The target is a DUF433 domain-containing protein from Actinomycetota.

Target sequence: MDLTSIIHMQPGVRGGQPCFKGTRISVNDVLDYLASGMSSDEIIADFPELTAVHIQAAIEFAALPERHLATPV

Starting antibody Fv, with VH and VL each numbered sequentially: VH: EVKLVESGGGLVQPGGSRKLSCAASGFTLSGYGMAWVRQAPGKGPEWVAFIFFVGDEAYYADTVTGRFTISRENAKNTLYLEMSSLRSEDTAMYYCARWTQTPGGDYVYEYWGQGTSVTVSS VL: DVVMTQTPLSLPVSLGDQASISCRSSQSLLDDGGDTYLHWYLQKPGQSPKLLIYKVSNRASGVPDRFSGSGSGTDFTLKISRVEAEDLGVYFCSQDLESPVTFGGGTKLEIK

This is the structural model for those sequences.
Amino acid sequence: MDLTSIIHMQPGVRGGQPCFKGTRISVNDVLDYLASGMSSDEIIADFPELTAVHIQAAIEFAALPERHLATPV
Amino acid sequence: EVKLVESGGGLVQPGGSRKLSCAASGFTLSGYGMAWVRQAPGKGPEWVAFIFFVGDEAYYADTVTGRFTISRENAKNTLYLEMSSLRSEDTAMYYCARWTQTPGGDYVYEYWGQGTSVTVSS
Amino acid sequence: DVVMTQTPLSLPVSLGDQASISCRSSQSLLDDGGDTYLHWYLQKPGQSPKLLIYKVSNRASGVPDRFSGSGSGTDFTLKISRVEAEDLGVYFCSQDLESPVTFGGGTKLEIK
């Protein structure tokens, strides 16, 4: 999917965390909820501005290893 | 090692234009969010522009929106700031900065260049 | 915009002294996720700012343990337990919880 249409990172929004466009809900919030055992439906119930597309986008963003790599020292 | 070197500053008349460059070494620039931050003499830093590493999406401070353009040229590992309609309040040292992930997973401006000076004189 | 106010503007010290620098924000910097997005930078004479402390109390890589940060909400403190010559310069706090990112006006740490 086109992640740039769904996920934004910018200075001054929640410390620069990746957030869903038009919201202050972070990719990490969603990943943390999934890791704690919440289902997609439970997450969407708690954050009604989210959809199943947002949940999938969070997973795909986290799987982008080149976007998470820092230059080795 | 990570290095950032700015160039292209100088004296400009009001209403003029200037293109700043930031040459990156020690890392692949396209894999990171990059920013321009400026500092007027005797003042604290002021964020100017940011370019995101996914899709090269750009963000601007309200004070520069419509006048400045951030971009990068991956083949040259170089970040740019094109400035137009320059005003005296744009006078500052201009730094490029790499948006670097901390061990805690958050992003901060950990690496800054030495800066290039832009003076807009009336 | 979130206003960052630093005190004092100038802090004269002798080498070996403890130094304490205050930063206040016009609104809480506590994020809903539990983190507080307050950072400290040091700008040595003739140099660019360098990250010193992130998220209140975490030292950046290579920063000696004589630097410590504390605080919560709107009130934050940077302490230097024993000032050394390389610690002299201007200290800036910053926040990146709310757009636009803003910085304090600085505290100059200087001899005498």
């Amino acid at each position: 999917m086109d992640l740039t249409s769904i996920i934004h990172m910018q200075p001054g929004v929640r410390g620069g965390q990746p957030c869903f466009k038009g919201t202050r809900i972070s990719v990490n919030d969603v990943l943390d909820y999934l890791a704690s055992g919440m289902s997609s439906d439970e997450i969407i119930a708690d954050f009604p501005e989210l959809t199943a597309v947002h949940i999938q986008a969070a997973i795909e963003f986290a799987a982008l290893p080149e976007r998470h790599l820092a230059t080795p020292v | 090692e990570v290095k950032l070197v700015e160039s292209g500053g100088g004296l400009v008349q009001p209403g003029g234009s200037r293109k700043l460059s930031c040459a990156a070494s020690g890392f692949t620039l396209s894999g990171y969010g990059m920013a321009w931050v400026r500092q007027a003499p005797g003042k604290g830093p002021e964020w100017v522009a940011f370019i995101f590493f996914v899709g090269d999406e750009a963000y601007y401070a309200d004070t520069v929106t419509g006048r400045f353009t951030i971009s990068r040229e991956n083949a040259k590992n170089t970040l740019y700031l094109e400035m137009s309609s320059l005003r005296s309040e744009d006078t500052a040292m201009y730094y490029c900065a790499r948006w670097t992930q901390t061990p805690g997973g958050d992003y901060v401006y950990e690496y800054w260049g030495q800066g290039t000076s832009v003076t807009v004189s009336s | 915009d979130v206003v960052m106010t630093q005190t004092p503007l100038s802090l004269p010290v002798s080498l070996g002294d403890q130094a304490s620098i205050s930063c206040r924000s016009s609104q809480s910097l506590l994020d809903d996720g539990g983190d507080t997005y307050l950072h400290w930078y040091l700008q040595k004479p003739g140099q660019s700012p360098k990250l010193l402390i992130y998220k209140v109390s975490n030292r950046a890589s290579g920063v000696p343990d004589r630097f410590s940060g504390s605080g919560s909400g709107t009130d934050f403190t940077l302490k230097i337990s024993r000032v050394e010559a390389e610690d002299l310069g201007v200290y800036f706090c910053s926040q990146d919880l709310e757009s636009p990112v803003t910085f304090g006006g600085g505290t100059k740490l200087e001899i005498k």

All structures and binding changes described here are computed predictions, and none has been confirmed by measurement.

## Round 1

VH F53I/Y109H with VL Y37F leaves predicted binding essentially unchanged, so the starting design remains the reference. VL F37 still rests against target R14 and G15 but lacks the hydroxyl that bonded to Q17, suggesting that this hydrogen bond is dispensable. VH H109 keeps a ring against target P11, and VH 53 touches the target only lightly with either side chain.

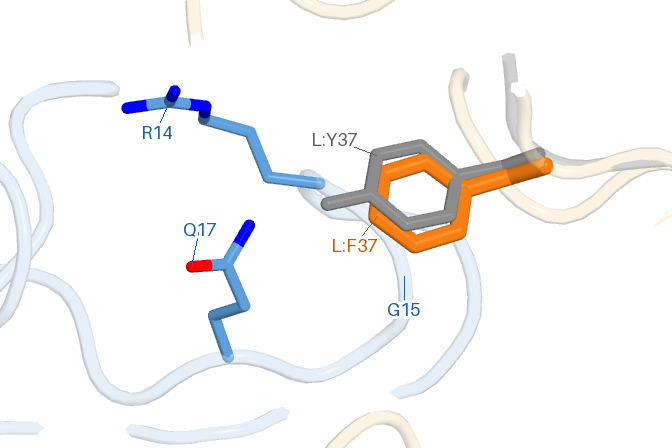
VL Y37F near target R14, G15 and Q17, with the old side chain gray, the new one orange and target residues blue. The close-ups each come from a single predicted structure, whose polar contacts are dashed; a bond that most other predictions lack is treated as absent in the text.

## Round 2

VH F50A with VL D96F is predicted to weaken binding. In the reference, VH F50 covers target Q10 and P11, and VL D96 makes a backbone hydrogen bond with target G15. The variant cannot be placed reliably, so its contacts are unknown. Removing the VH ring could leave a gap, while adding one in VL could crowd the target loop.

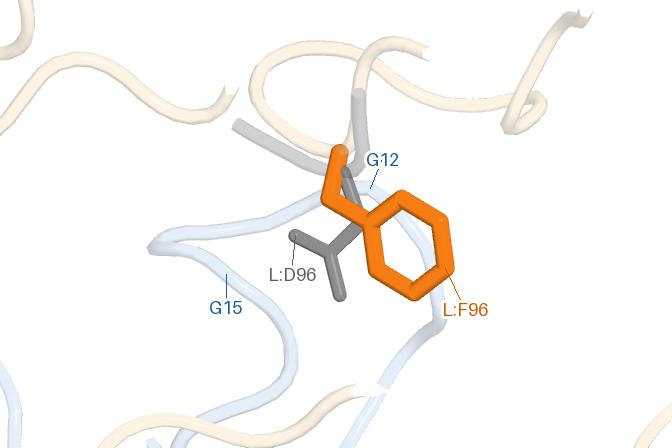
VL D96F with target G12 and G15.

## Round 3

VH F27L with VL E98I is predicted to be tolerated, without displacing the reference. VL I98 keeps the backbone hydrogen bond to target G12 but gives up the salt bridge to R24, so that ion pair appears to be expendable. VH F50 also loses touch with target Q10, while VH 27 makes no lasting contact before or after.

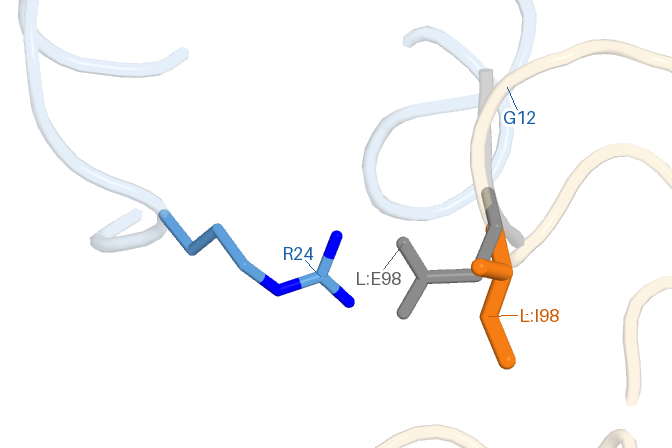
VL E98I beside target G12 and R24.

## Round 4

With VH G26V/F27W, predicted binding is unchanged and the reference stays. Neither CDR-H1 position engages the target consistently in either design, which probably explains why the extra bulk matters so little.

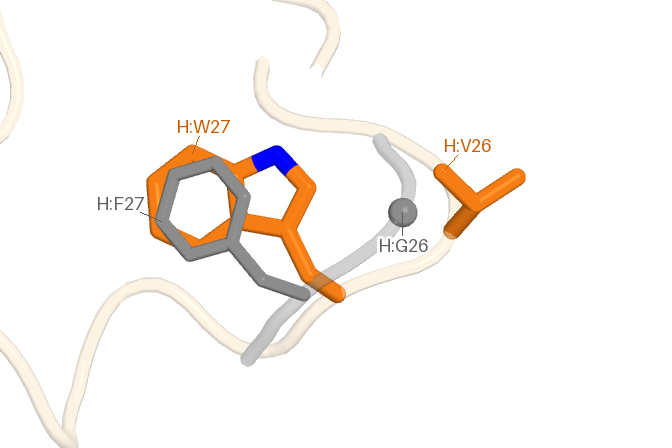
VH G26V/F27W, with the old binder laid onto the new pose and no target residue close enough to draw.

## Round 5

VH T28V/Y59I with VL L97Q reduces predicted binding, and no dependable pose emerges. VH Y59 had hydrogen-bonded to target H8 and packed against H8 and Q10; isoleucine offers neither its ring nor its hydroxyl. That is a plausible cause, since VL L97 bonded to target R14 and R24 through backbone atoms that glutamine shares, and VH T28 had no regular contact.

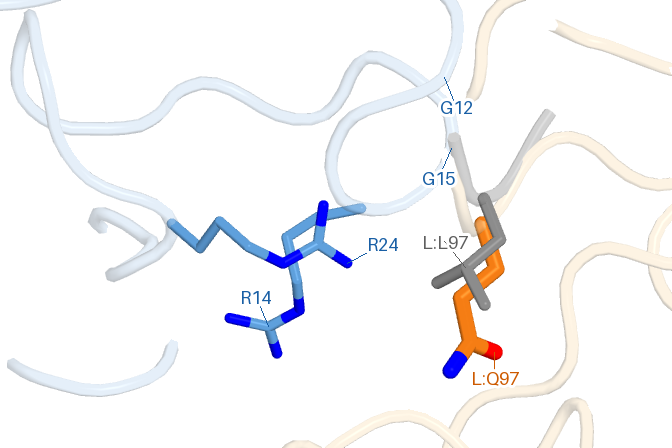
VL L97Q among target G12, R14, G15 and R24.

## Round 6

VH D106E with VL D31N/D32R is predicted to be severely damaging, and the binder's placement becomes uncertain. VL D31 had formed a salt bridge with target R14, which VL D32 just brushed. Removing both negative charges and adding a positive one probably makes CDR-L1 a poor partner for that arginine. VH D106 had no persistent contact, though its substitution is not tested alone.

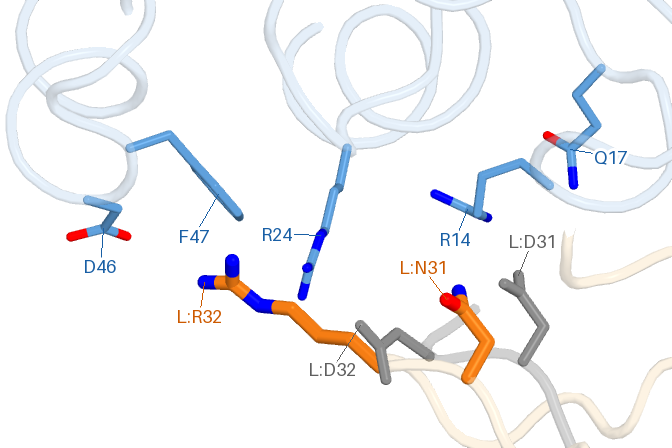
VL D31N/D32R with target R14, Q17, R24, D46 and F47.

## Round 7

The modelled interaction gets weaker with VH Y32T/V54I/Y59R. In the reference, VH Y32 grazes target A70 and T71, VH V54 sits against target T4, and VH Y59 meets target H8 and Q10. The variant has no reliable pose to inspect. Losing the tyrosine at VH 59 again accompanies a setback, although the other substitutions may contribute.

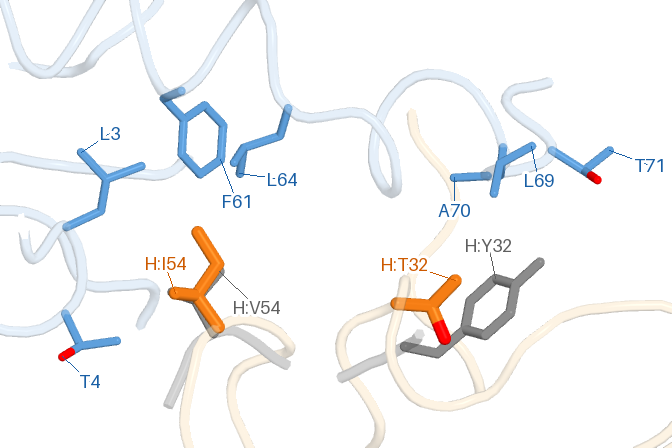
VH V54I/Y32T and nearby target residues, including T4, A70 and T71.

## Round 8

VH F53N/Y59M with VL E98P lowers predicted binding and shifts the pose. VH M59 lies against target P11, abandoning H8 and Q10, while VH N53 remains peripheral. VL P98 loses both the salt bridge to target R24 and the backbone bond to G12; proline has no amide hydrogen and restricts loop shape, which may matter here. Nearby, VH F52 slides from target M9 to Q10 and P11, and VH Y109 leaves P11.

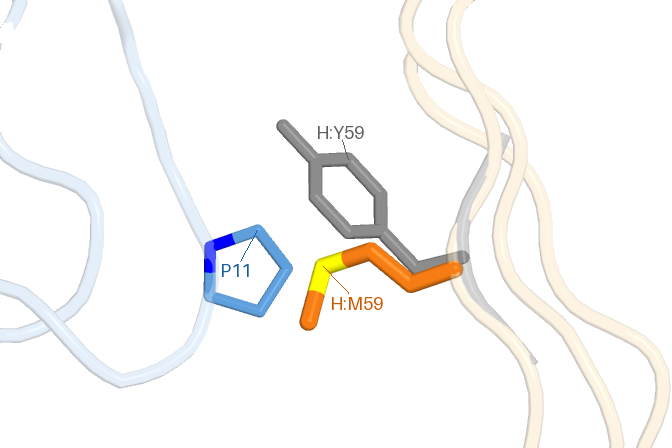
VH Y59M by target P11, with the old binder laid onto the new pose.

## Round 9

VH Y32K/F52K/Y109G is predicted to weaken binding greatly, leaving no trustworthy pose. It removes the VH F52 ring from target M9 and the VH Y109 ring from target P11, along with the light touch of VH Y32. Charged lysine and tiny glycine are likely poor substitutes against these nonpolar side chains.

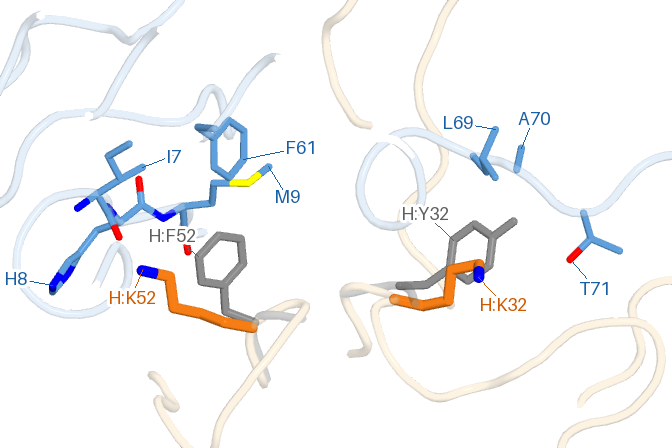
VH F52K/Y32K near target H8, M9, A70 and T71, with the variant laid onto the earlier design's pose.

## Round 10

VH F27E with VL L97E improves predicted binding and becomes the reference. VL E97 preserves the backbone-mediated bonds to target R14 and R24 and adds a salt bridge to R24. Placing an acid where the backbone already holds an arginine is the likely benefit, because VH 27 still has no sustained contact. VH Y59 stops packing against target H8.

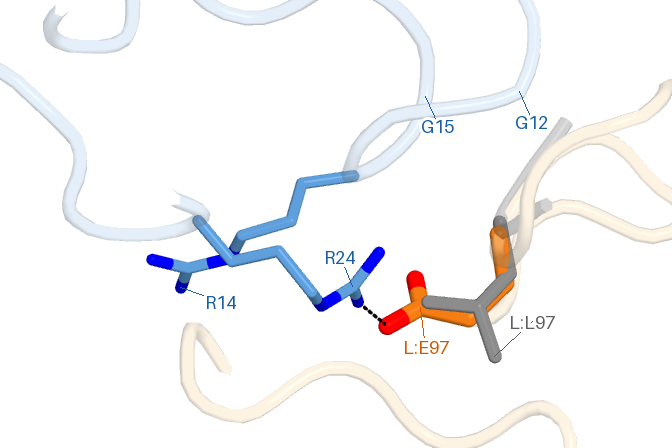
VL L97E with target G12, R14, G15 and R24.

## Round 11

VH F50Y/F52Y with VL S99N is predicted to strengthen binding, and all three substitutions carry forward. VH Y52 stays against target H8 and M9, drops L69, and gains a hydrogen bond to the M9 backbone. VH Y50 covers target Q10 as well as P11. VL N99 holds target G12 as serine did, although VL E98 loses its bond there. The tyrosines probably help by keeping aromatic packing while adding a polar group.

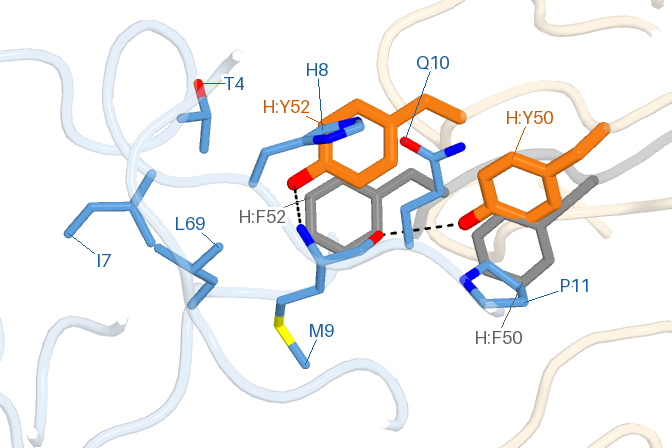
VH F52Y/F50Y beside target H8, M9, Q10 and P11.

## Round 12

Predicted binding is sharply reduced by VH S30R/Y50K. VH K50 fails to hold target Q10 and P11, and VH R30 only skims target E66 and P72. The pose moves, and the salt bridge from VL E98 to target R24 breaks. A flexible, charged chain at VH 50 seems unable to replace a flat ring against proline.

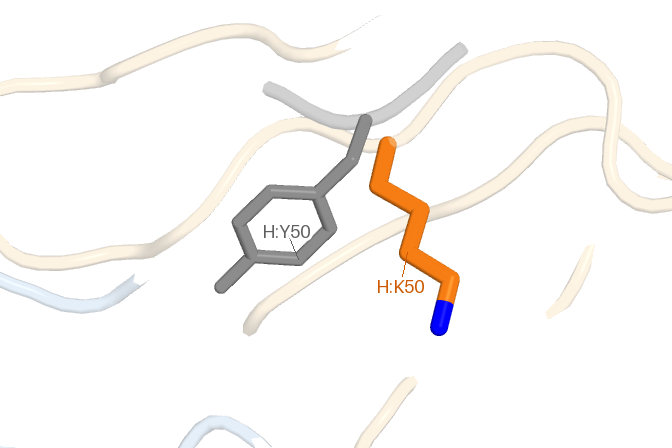
VH Y50K, with the old binder laid onto the new pose and no target residue within drawing range.

## Round 13

VH G31L/Y50I with VL E98L is predicted to be damaging. VH I50 reaches target P11 but not Q10, and VH L31 finds no stable partner. VL L98 trades the salt bridge with target R24 for a backbone bond to G12. Other contacts fade, including VH Y59 with target Q10 and VL D31 with target Q17. Since isoleucine at VL 98 was tolerated in round 3, losing the VH 50 ring is the likelier cause.

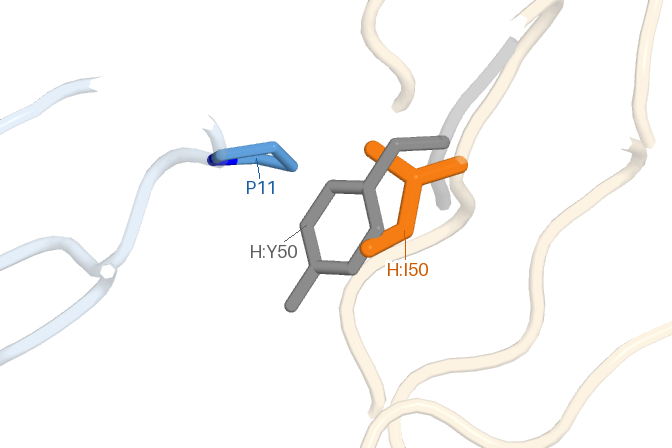
VH Y50I by target P11, with the old binder laid onto the new pose.

## Round 14

VL D32L/G33R/E98Y is predicted to be advantageous and becomes the reference. Where glycine hardly met the target, VL R33 reaches an acidic helix, forming salt bridges with target D29 and D32 and a hydrogen bond to the N28 backbone. This added patch probably drives the gain, though no variant isolates it. VL Y98 packs against target R24 in place of a salt bridge, and VL L32 remains marginal. Packing of VH Y50 on target Q10 and VL D96 on target G15 lapses.

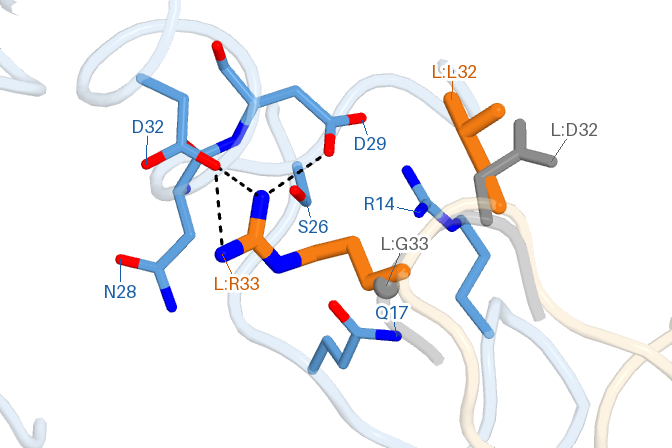
VL G33R/D32L near target R14, N28, D29 and D32.

## Round 15

The modelled interaction weakens with VH Y50F and VL R33G/E97D, so the reference stays. VL G33 forfeits the bonds to target N28, D29 and D32, probably the main cost. The shorter VL D97 keeps its salt bridge to target R24 but no longer packs against R14. VH F50 still covers target P11, while VH V54 and Y109 lose their packing.

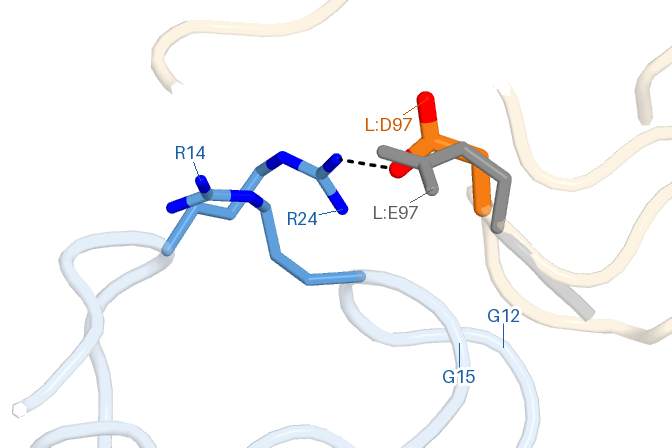
VL E97D with target G12, R14, G15 and R24.

## What the predictions favor

The best design comes from round 14. It carries VH F27E/F50Y/F52Y and VL D32L/G33R/L97E/E98Y/S99N, has a confidently modelled interface, and is predicted to bind far better than the start.

Final sequence: VH: EVKLVESGGGLVQPGGSRKLSCAASGETLSGYGMAWVRQAPGKGPEWVAYIYFVGDEAYYADTVTGRFTISRENAKNTLYLEMSSLRSEDTAMYYCARWTQTPGGDYVYEYWGQGTSVTVSS VL: DVVMTQTPLSLPVSLGDQASISCRSSQSLLDLRGDTYLHWYLQKPGQSPKLLIYKVSNRASGVPDRFSGSGSGTDFTLKISRVEAEDLGVYFCSQDEYNPVTFGGGTKLEIK

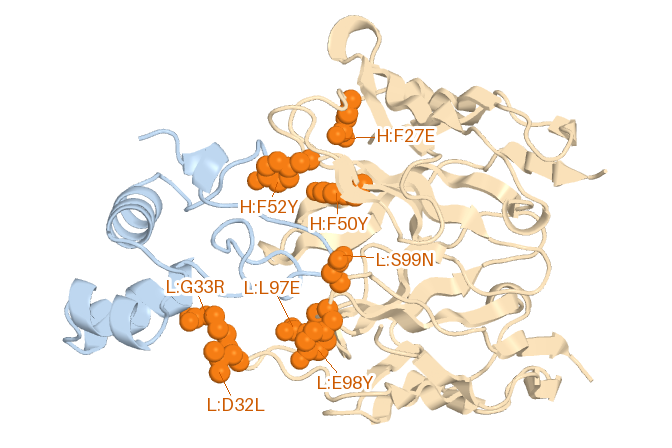
The final complex, with the target pale blue, the binder pale orange and side chains that differ from the start as orange spheres.

Against target H8 to P11, the predictions favor aromatic side chains at VH 50, 52 and 59, all tyrosine in the best design, supported by VH W99, Y107 and Y109. Around target G12 to G15, they favor a CDR-L3 backbone able to hydrogen-bond through VL 96, 97 and 99. Charges should complement the target locally: VL D31 for target R14, VL E97 for target R24, and VL R33 for target D29 and D32. VL 98 accepts isoleucine or tyrosine as well as glutamate, and VH 26 and 27 appear permissive.

Because substitutions came in groups, the cautions are inferences. The predictions argue against small, aliphatic or basic replacements for the central VH rings, a bulky residue at VL 96, proline at VL 98, and exchanging the acids facing target R14 for neutral and positive groups together.